Engineer: A glutamine on a strand of our target, L antigen family member 3, touches both chains of the starting antibody Fv.

The target sequence is MATGGDSNLEAGKLEFSLDVPFPSSHEALIALRSLSPDQEPRRGGISKQLSVSGSTLSVRWSADEARILRVSVSSFLDHLSLVIETMEMFGPSLLCDAAQVC

The starting design is VH: EVQLVESGGGLVQPGGSLRLSCAASGFDFSLSSMNWVRQAPGKGLEWVGEISMEVINYTTHYAESVKGRFTISRDDSKNSLYLQMNSLKTEDTAVYYCARFPDPWYIIIDENSYIHPWGQGTTVTVSS VL: DIVMTQTPLSLSVTPGQPASISCKSSQSLRLFSYEIGLNWVLQKPGQSPQRLIYEASKRSSGVPDRFSGSGSGTDFTLKISRVEAEDVGVYYCMQNYDYPTFGQGTKLEIK

The predicted pose of the binder on its target:
């Protein structure tokens, strides 16, 4: 049963956020494309919002349970590491062709 | 000045086809998810469909009532949104609006990201 | 699909008096803390629709402060503190938590 007042206190949802700076807005947009491959942002008791402002990629999670949140964040960090490593080793243009953001 | 202008409406017979256009200006069209909404005479607003940004692969979604008959496309180089309507029915008679709705899950923040215009509409009449 | 239900469907108000419109969704529209996928749209006679309120309570640019939105979860309200002649038209709630859907509309008239 929901109580009045403040929905944050009553939600039962766990939230987490991460800000990832990139050298340019171009690279942040490529990262956004690479990290959001045609998946529904709301499934399995987890929701994920991706945004780009300037050269910063921001991610917000909302999850029903801490275990689901931790798995999702860990998976994202693994993919992010790959994206950053690819940009550093081969330049962002390799991801650009695959993501079609150029 | 932020603007959306629809065109291409007209009279068409059942079973016919029509293509609507929407010209956008005054905001970054390429970083916007775009929508078609219609309003039958004397009725409320009905969402028709959406097309996402290039960065999210231009994915499209449609209301069940038009799925398989209508196709949304866009040309970012021309700041234009399109609605191809095939196999038209009398129930498709409406004023058709294009609109920029916020995408709550994929957000590109720029100087115009909070401006969510609607066009003036274009009328489609499907009758014998 | 998320079904949006408005009440009342028609409202007749003396100028200067308050008005209140209710909107109920078939499921929660909560995105995150303080982010709710609920909008209010006004269509004045002979005009195209225009957005009044987004995220349940935030006024769009140029919307007078006599308009206020509130609510969370599944229950939402639009209030006009003092109705003016220019406020006539049809008011729609609309969700953009998922693929957009609209309420039936509430026709506001001056009596």

How do they meet?

Analyst: All structures and binding effects here are predictions from modelled interfaces, not measurements. Antibody residues carry H: or L:, target residues have no prefix, and numbering is sequential along each chain.

That glutamine is Q49. CDR-H3 runs alongside its strand, making backbone hydrogen bonds with L50 and V52. CDR-H2 meets the helix at L32 and R33, CDR-L1 reaches E15 and R60, and CDR-L3 reaches R42. Each variant is compared with the template, the best design so far.

Engineer: What does H:Y106→I with L:L31→I do?

Analyst: This variant is expected to be a stronger binder and becomes the template. In CDR-H3, H:I106 keeps the tyrosine's contact with L50 and trades S36 for L32 and Q39, plausibly fitting well between the leucines. In CDR-L1, L:I31 grazes Q49, where leucine had no steady contact. Elsewhere, R33 swaps a hydrogen bond with H:N57 for a salt bridge with H:E54, and L:E35 gains a hydrogen bond to Q49. Neither mutation can take sole credit.

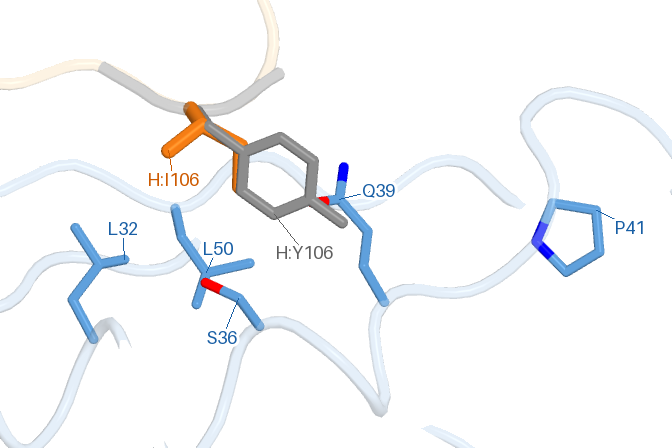
H:Y106→I near L32, S36, Q39 and L50, with the old side chain gray, the new one orange and target residues blue. The close-ups each come from a single predicted structure, whose polar contacts are dashed; the text goes by what most predictions agree on, which may be fewer bonds.

Engineer: And H:W105→T with L:F32→D?

Analyst: A much weaker binder is expected. The template's H:W105 rests against R42, S47 and Q49, while L:F32 covers Q49, R60, W61 and S62. The variant has no reliable placement, possibly because small polar groups cannot replace two broad rings.

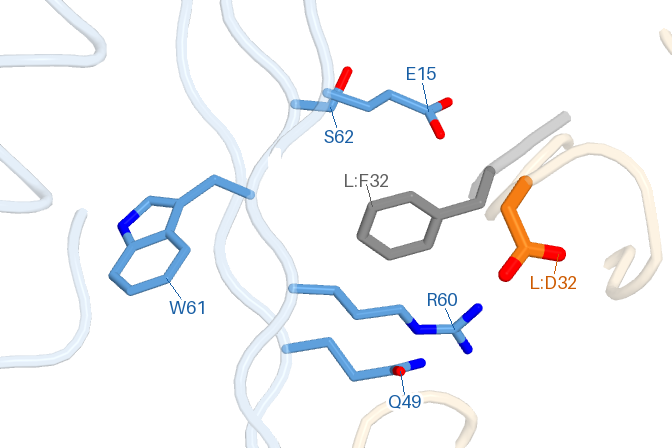
L:F32→D overlaid on the template's pose, near Q49, R60 and W61.

Engineer: What about H:I109→S with L:D98→Q?

Analyst: That is also predicted to bind much more weakly. H:I109 pairs with the V52 backbone and touches S53, and L:D98 in CDR-L3 forms a salt bridge with R42. The new contacts are uncertain, but serine offers less packing surface and glutamine has no charge.

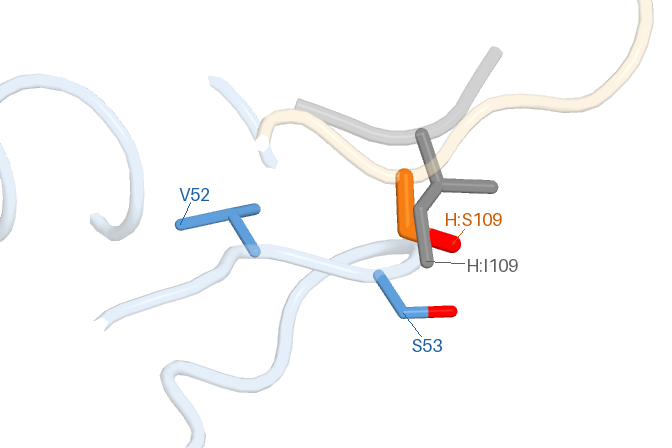
H:I109→S beside V52 and S53.

Engineer: How does H:W105→F with H:I109→T fare?

Analyst: Expect a much weaker binder, with no dependable pose. Phenylalanine may span less of R42, S47 and Q49 than tryptophan, and threonine makes the side chain beside S53 more polar. Either could matter.

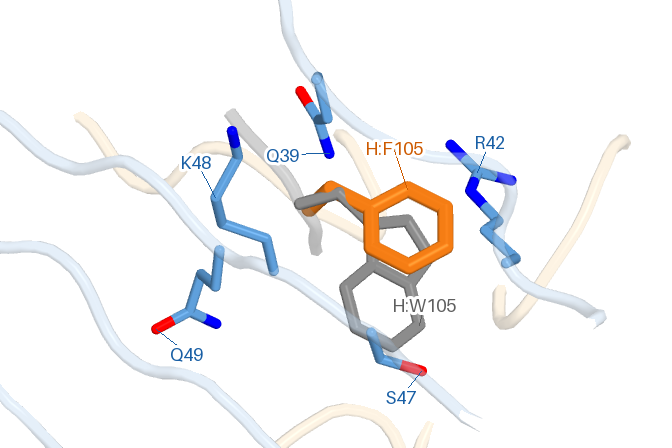
H:W105→F overlaid on the template's pose, near R42, S47 and Q49.

Engineer: And H:W105→L with H:I108→Y?

Analyst: Predicted binding is again much weaker, and the geometry is unresolved. Leucine lacks the tryptophan's flat surface, while tyrosine may be too bulky where H:I108 meets the helix at L29 and L32.

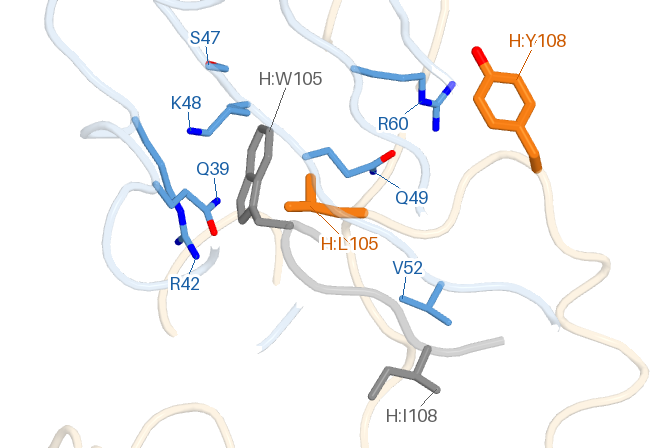
H:W105→L and H:I108→Y overlaid on the template's pose, with R42, Q49 and V52.

Engineer: Suppose we pair H:W105→G with H:I108→V?

Analyst: The pair is expected to make a much weaker binder. No trustworthy pose emerges. Glycine removes the side chain lying against R42 and Q49 and may loosen the loop, and valine has less reach toward the helix.

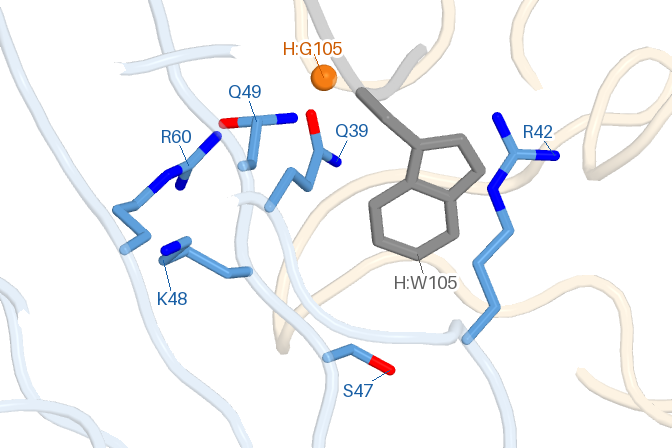
H:W105→G overlaid on the template's pose, near R42, S47 and Q49.

Engineer: What happens with H:I106→Y and L:R30→L?

Analyst: This one is expected to be a weaker binder. The restored tyrosine touches L50 but misses L32 and Q39. In CDR-L1, leucine gives up the arginine's packing and salt bridge with E10. That fits a preference for H:I106, though it doesn't isolate one.

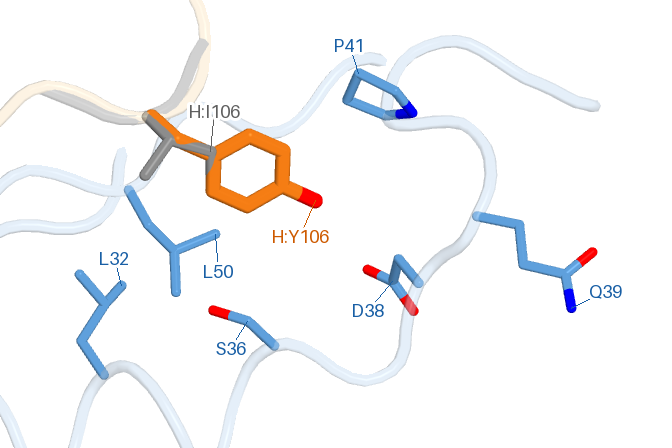
H:I106→Y near L32, Q39 and L50.

Engineer: How about H:I107→L with L:F32→I?

Analyst: The prediction is a much weaker binder, whose contacts can't be assigned. H:I107 lies against Q49 and S51 and bonds to the L50 and V52 backbones. Leucine lacks the beta branching that favors such strand pairing, and L:I32 has no ring to lay against R60 and W61.

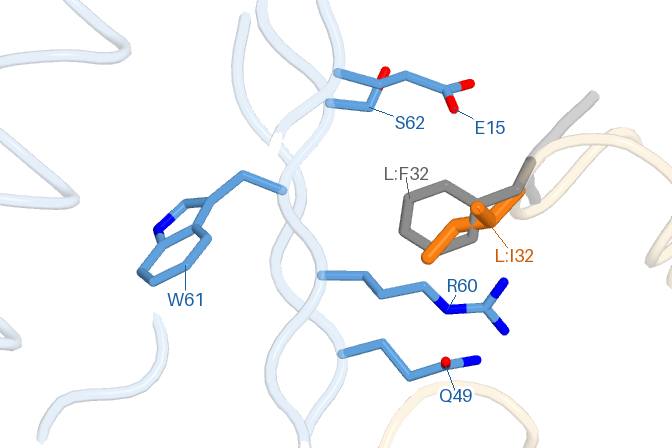
L:F32→I overlaid on the template's pose, near Q49, R60 and W61.

Engineer: And H:I106→K with L:F32→W?

Analyst: Much weaker binding is expected here too. Without a settled pose, I can only infer that lysine's charge suits L32 and L50 poorly, or that tryptophan crowds the phenylalanine's place by R60.

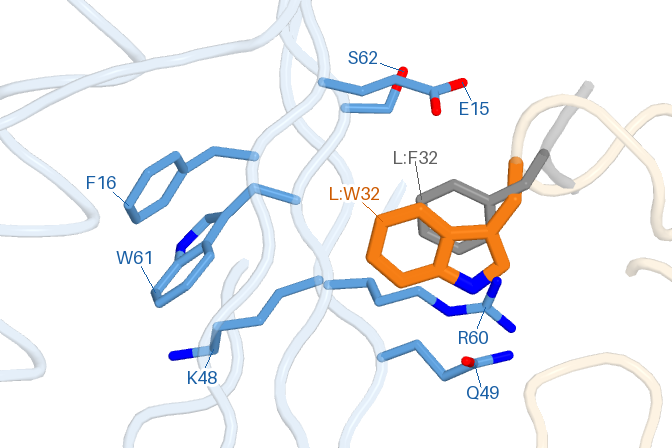
L:F32→W overlaid on the template's pose, near Q49, R60 and W61.

Engineer: What comes of L:S33→P with L:E35→Q?

Analyst: It is predicted to be a much weaker binder. Proline loses the serine's contact with L9 and its hydrogen bond to E15. Glutamine keeps the glutamate's hydrogen bond to Q49 but not its salt bridge with R60.

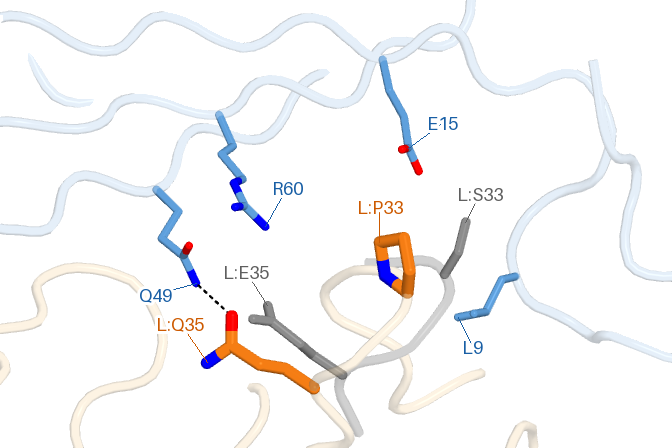
L:S33→P and L:E35→Q with L9, E15, Q49 and R60.

Engineer: And L:S33→P alone?

Analyst: That mutation suffices to give a much weaker binder in the predictions, with no clear pose. Proline has neither a hydroxyl nor a backbone NH to offer E15, and it may distort CDR-L1. The separate effect of L:E35→Q remains unknown.

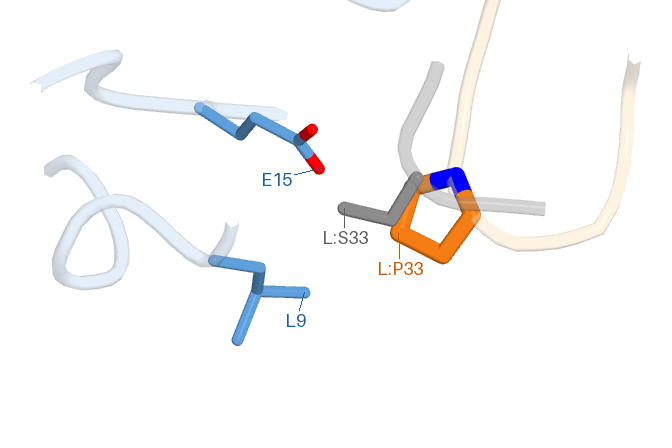
L:S33→P overlaid on the template's pose, near L9 and E15.

Engineer: What about H:I107→T with L:R30→Q?

Analyst: A weaker binder is expected. Threonine preserves the backbone bonds to L50 and V52 but loses the packing against Q49 and S51, and glutamine lets go of E10. The H:E54 salt bridge with R33 and the H:I106 contact with L50 also disappear. Backbone pairing may need side-chain support.

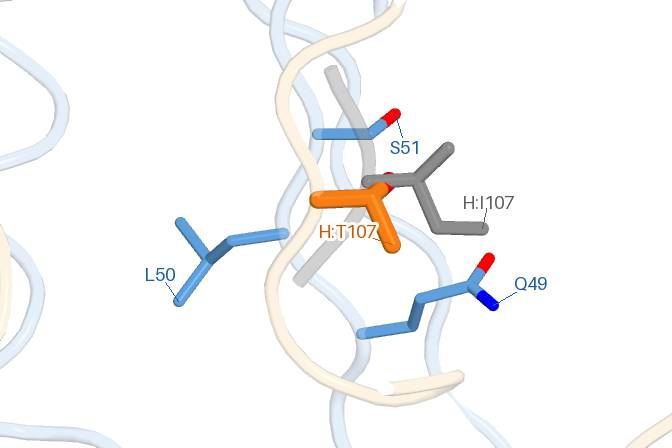
H:I107→T beside Q49, L50 and S51.

Engineer: How does H:I108→V with L:Y97→F compare?

Analyst: It is expected to be a much weaker binder. Valine reaches L29 but no longer L32, while either ring in CDR-L3 only brushes R42. The antibody shifts, and R33 loses its salt bridge with H:E54 and its packing with H:V55. A looser hold on the helix is a plausible cause.

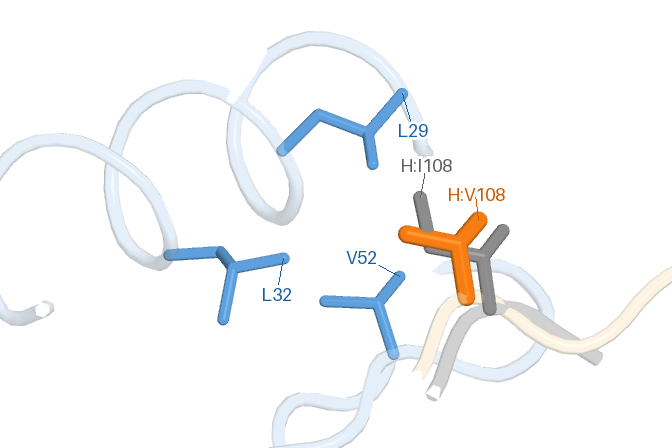
H:I108→V near L29, L32 and V52.

Engineer: And H:I108→V with L:I31→P?

Analyst: Modelled binding is much weaker, and the placement is uncertain. Valine again shortens the side chain facing L29 and L32. L:I31 only skims Q49, so any harm from proline might come through loop shape.

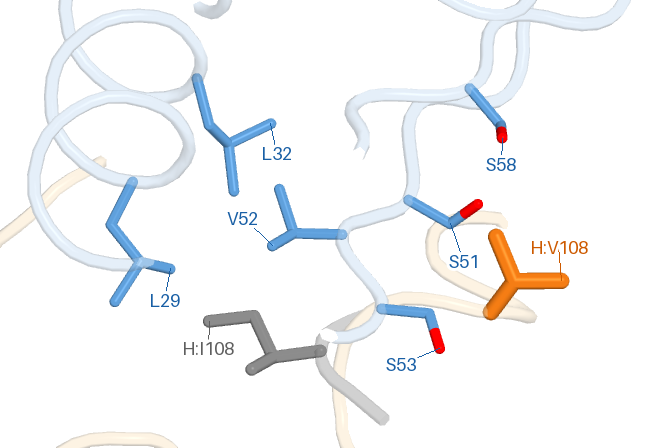
H:I108→V overlaid on the template's pose, near L29, L32 and V52.

Engineer: What does H:I109→V with L:R30→D do?

Analyst: The result is expected to be a stronger binder, and both mutations enter the template. Valine, beta-branched like isoleucine, keeps the V52 backbone bond and the S53 contact. Aspartate loses the E10 salt bridge and finds no steady partner. These contacts don't explain the gain, but they suggest that bridge is dispensable.

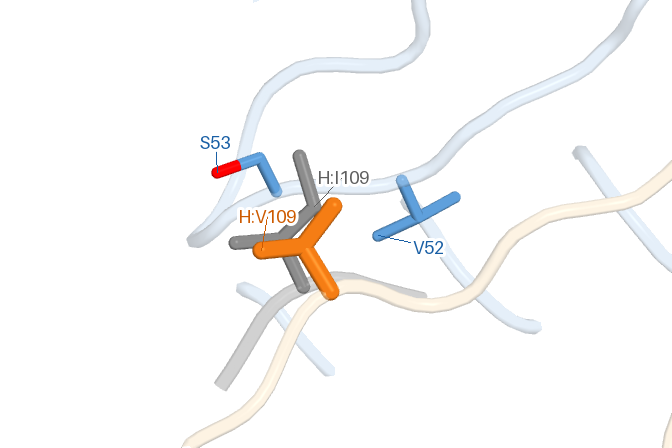
H:I109→V beside V52 and S53.

Engineer: And L:Y34→D?

Analyst: This is predicted to make a stronger binder, so it is kept. The tyrosine in CDR-L1 has no lasting target contact, whereas aspartate forms a salt bridge with R60. A second acid beside that arginine, alongside L:E35, probably explains the gain.

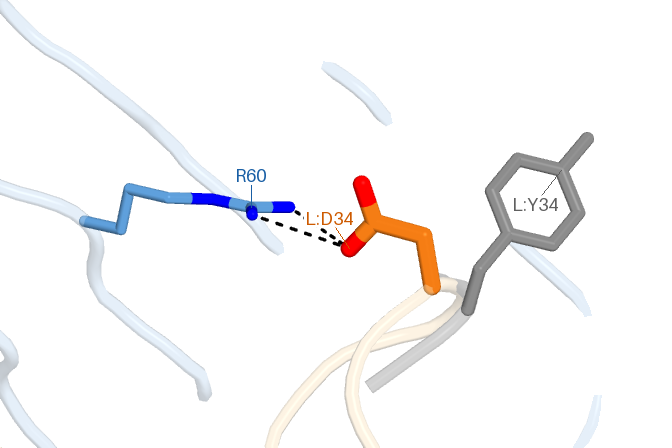
L:Y34→D beside R60.

Engineer: Which design comes out best overall?

Analyst: The one carrying H:Y106→I, H:I109→V, L:R30→D, L:L31→I and L:Y34→D. It is expected to be a much stronger binder than the start, and its interface is confidently modelled.

Its sequence is VH: EVQLVESGGGLVQPGGSLRLSCAASGFDFSLSSMNWVRQAPGKGLEWVGEISMEVINYTTHYAESVKGRFTISRDDSKNSLYLQMNSLKTEDTAVYYCARFPDPWIIIVDENSYIHPWGQGTTVTVSS VL: DIVMTQTPLSLSVTPGQPASISCKSSQSLDIFSDEIGLNWVLQKPGQSPQRLIYEASKRSSGVPDRFSGSGSGTDFTLKISRVEAEDVGVYYCMQNYDYPTFGQGTKLEIK

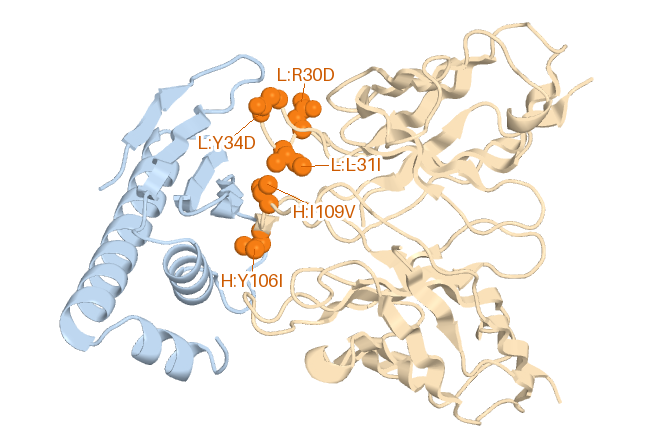
The whole final complex, with the target pale blue, the binder pale orange and side chains that differ from the start as orange spheres.

Engineer: So what does this target want from a binder?

Analyst: The predictions favor a CDR-H3 that pairs with the L50 and V52 backbones and carries nonpolar, beta-branched side chains: H:I106 and H:I108 toward the helix leucines, H:I107 and H:V109 along the strand. They favor keeping the rings of H:W105 and L:F32 around Q49, a hydrogen-bond donor at L:S33 for E15, and acids facing arginines, with L:D34 and L:E35 at R60 and L:D98 at R42.

They argue against proline at L:S33, shrinking H:W105, resizing H:I108, replacing L:F32, or putting polar side chains along the paired stretch. Only L:S33→P and L:Y34→D appear alone, so the other preferences are inferred from paired mutations.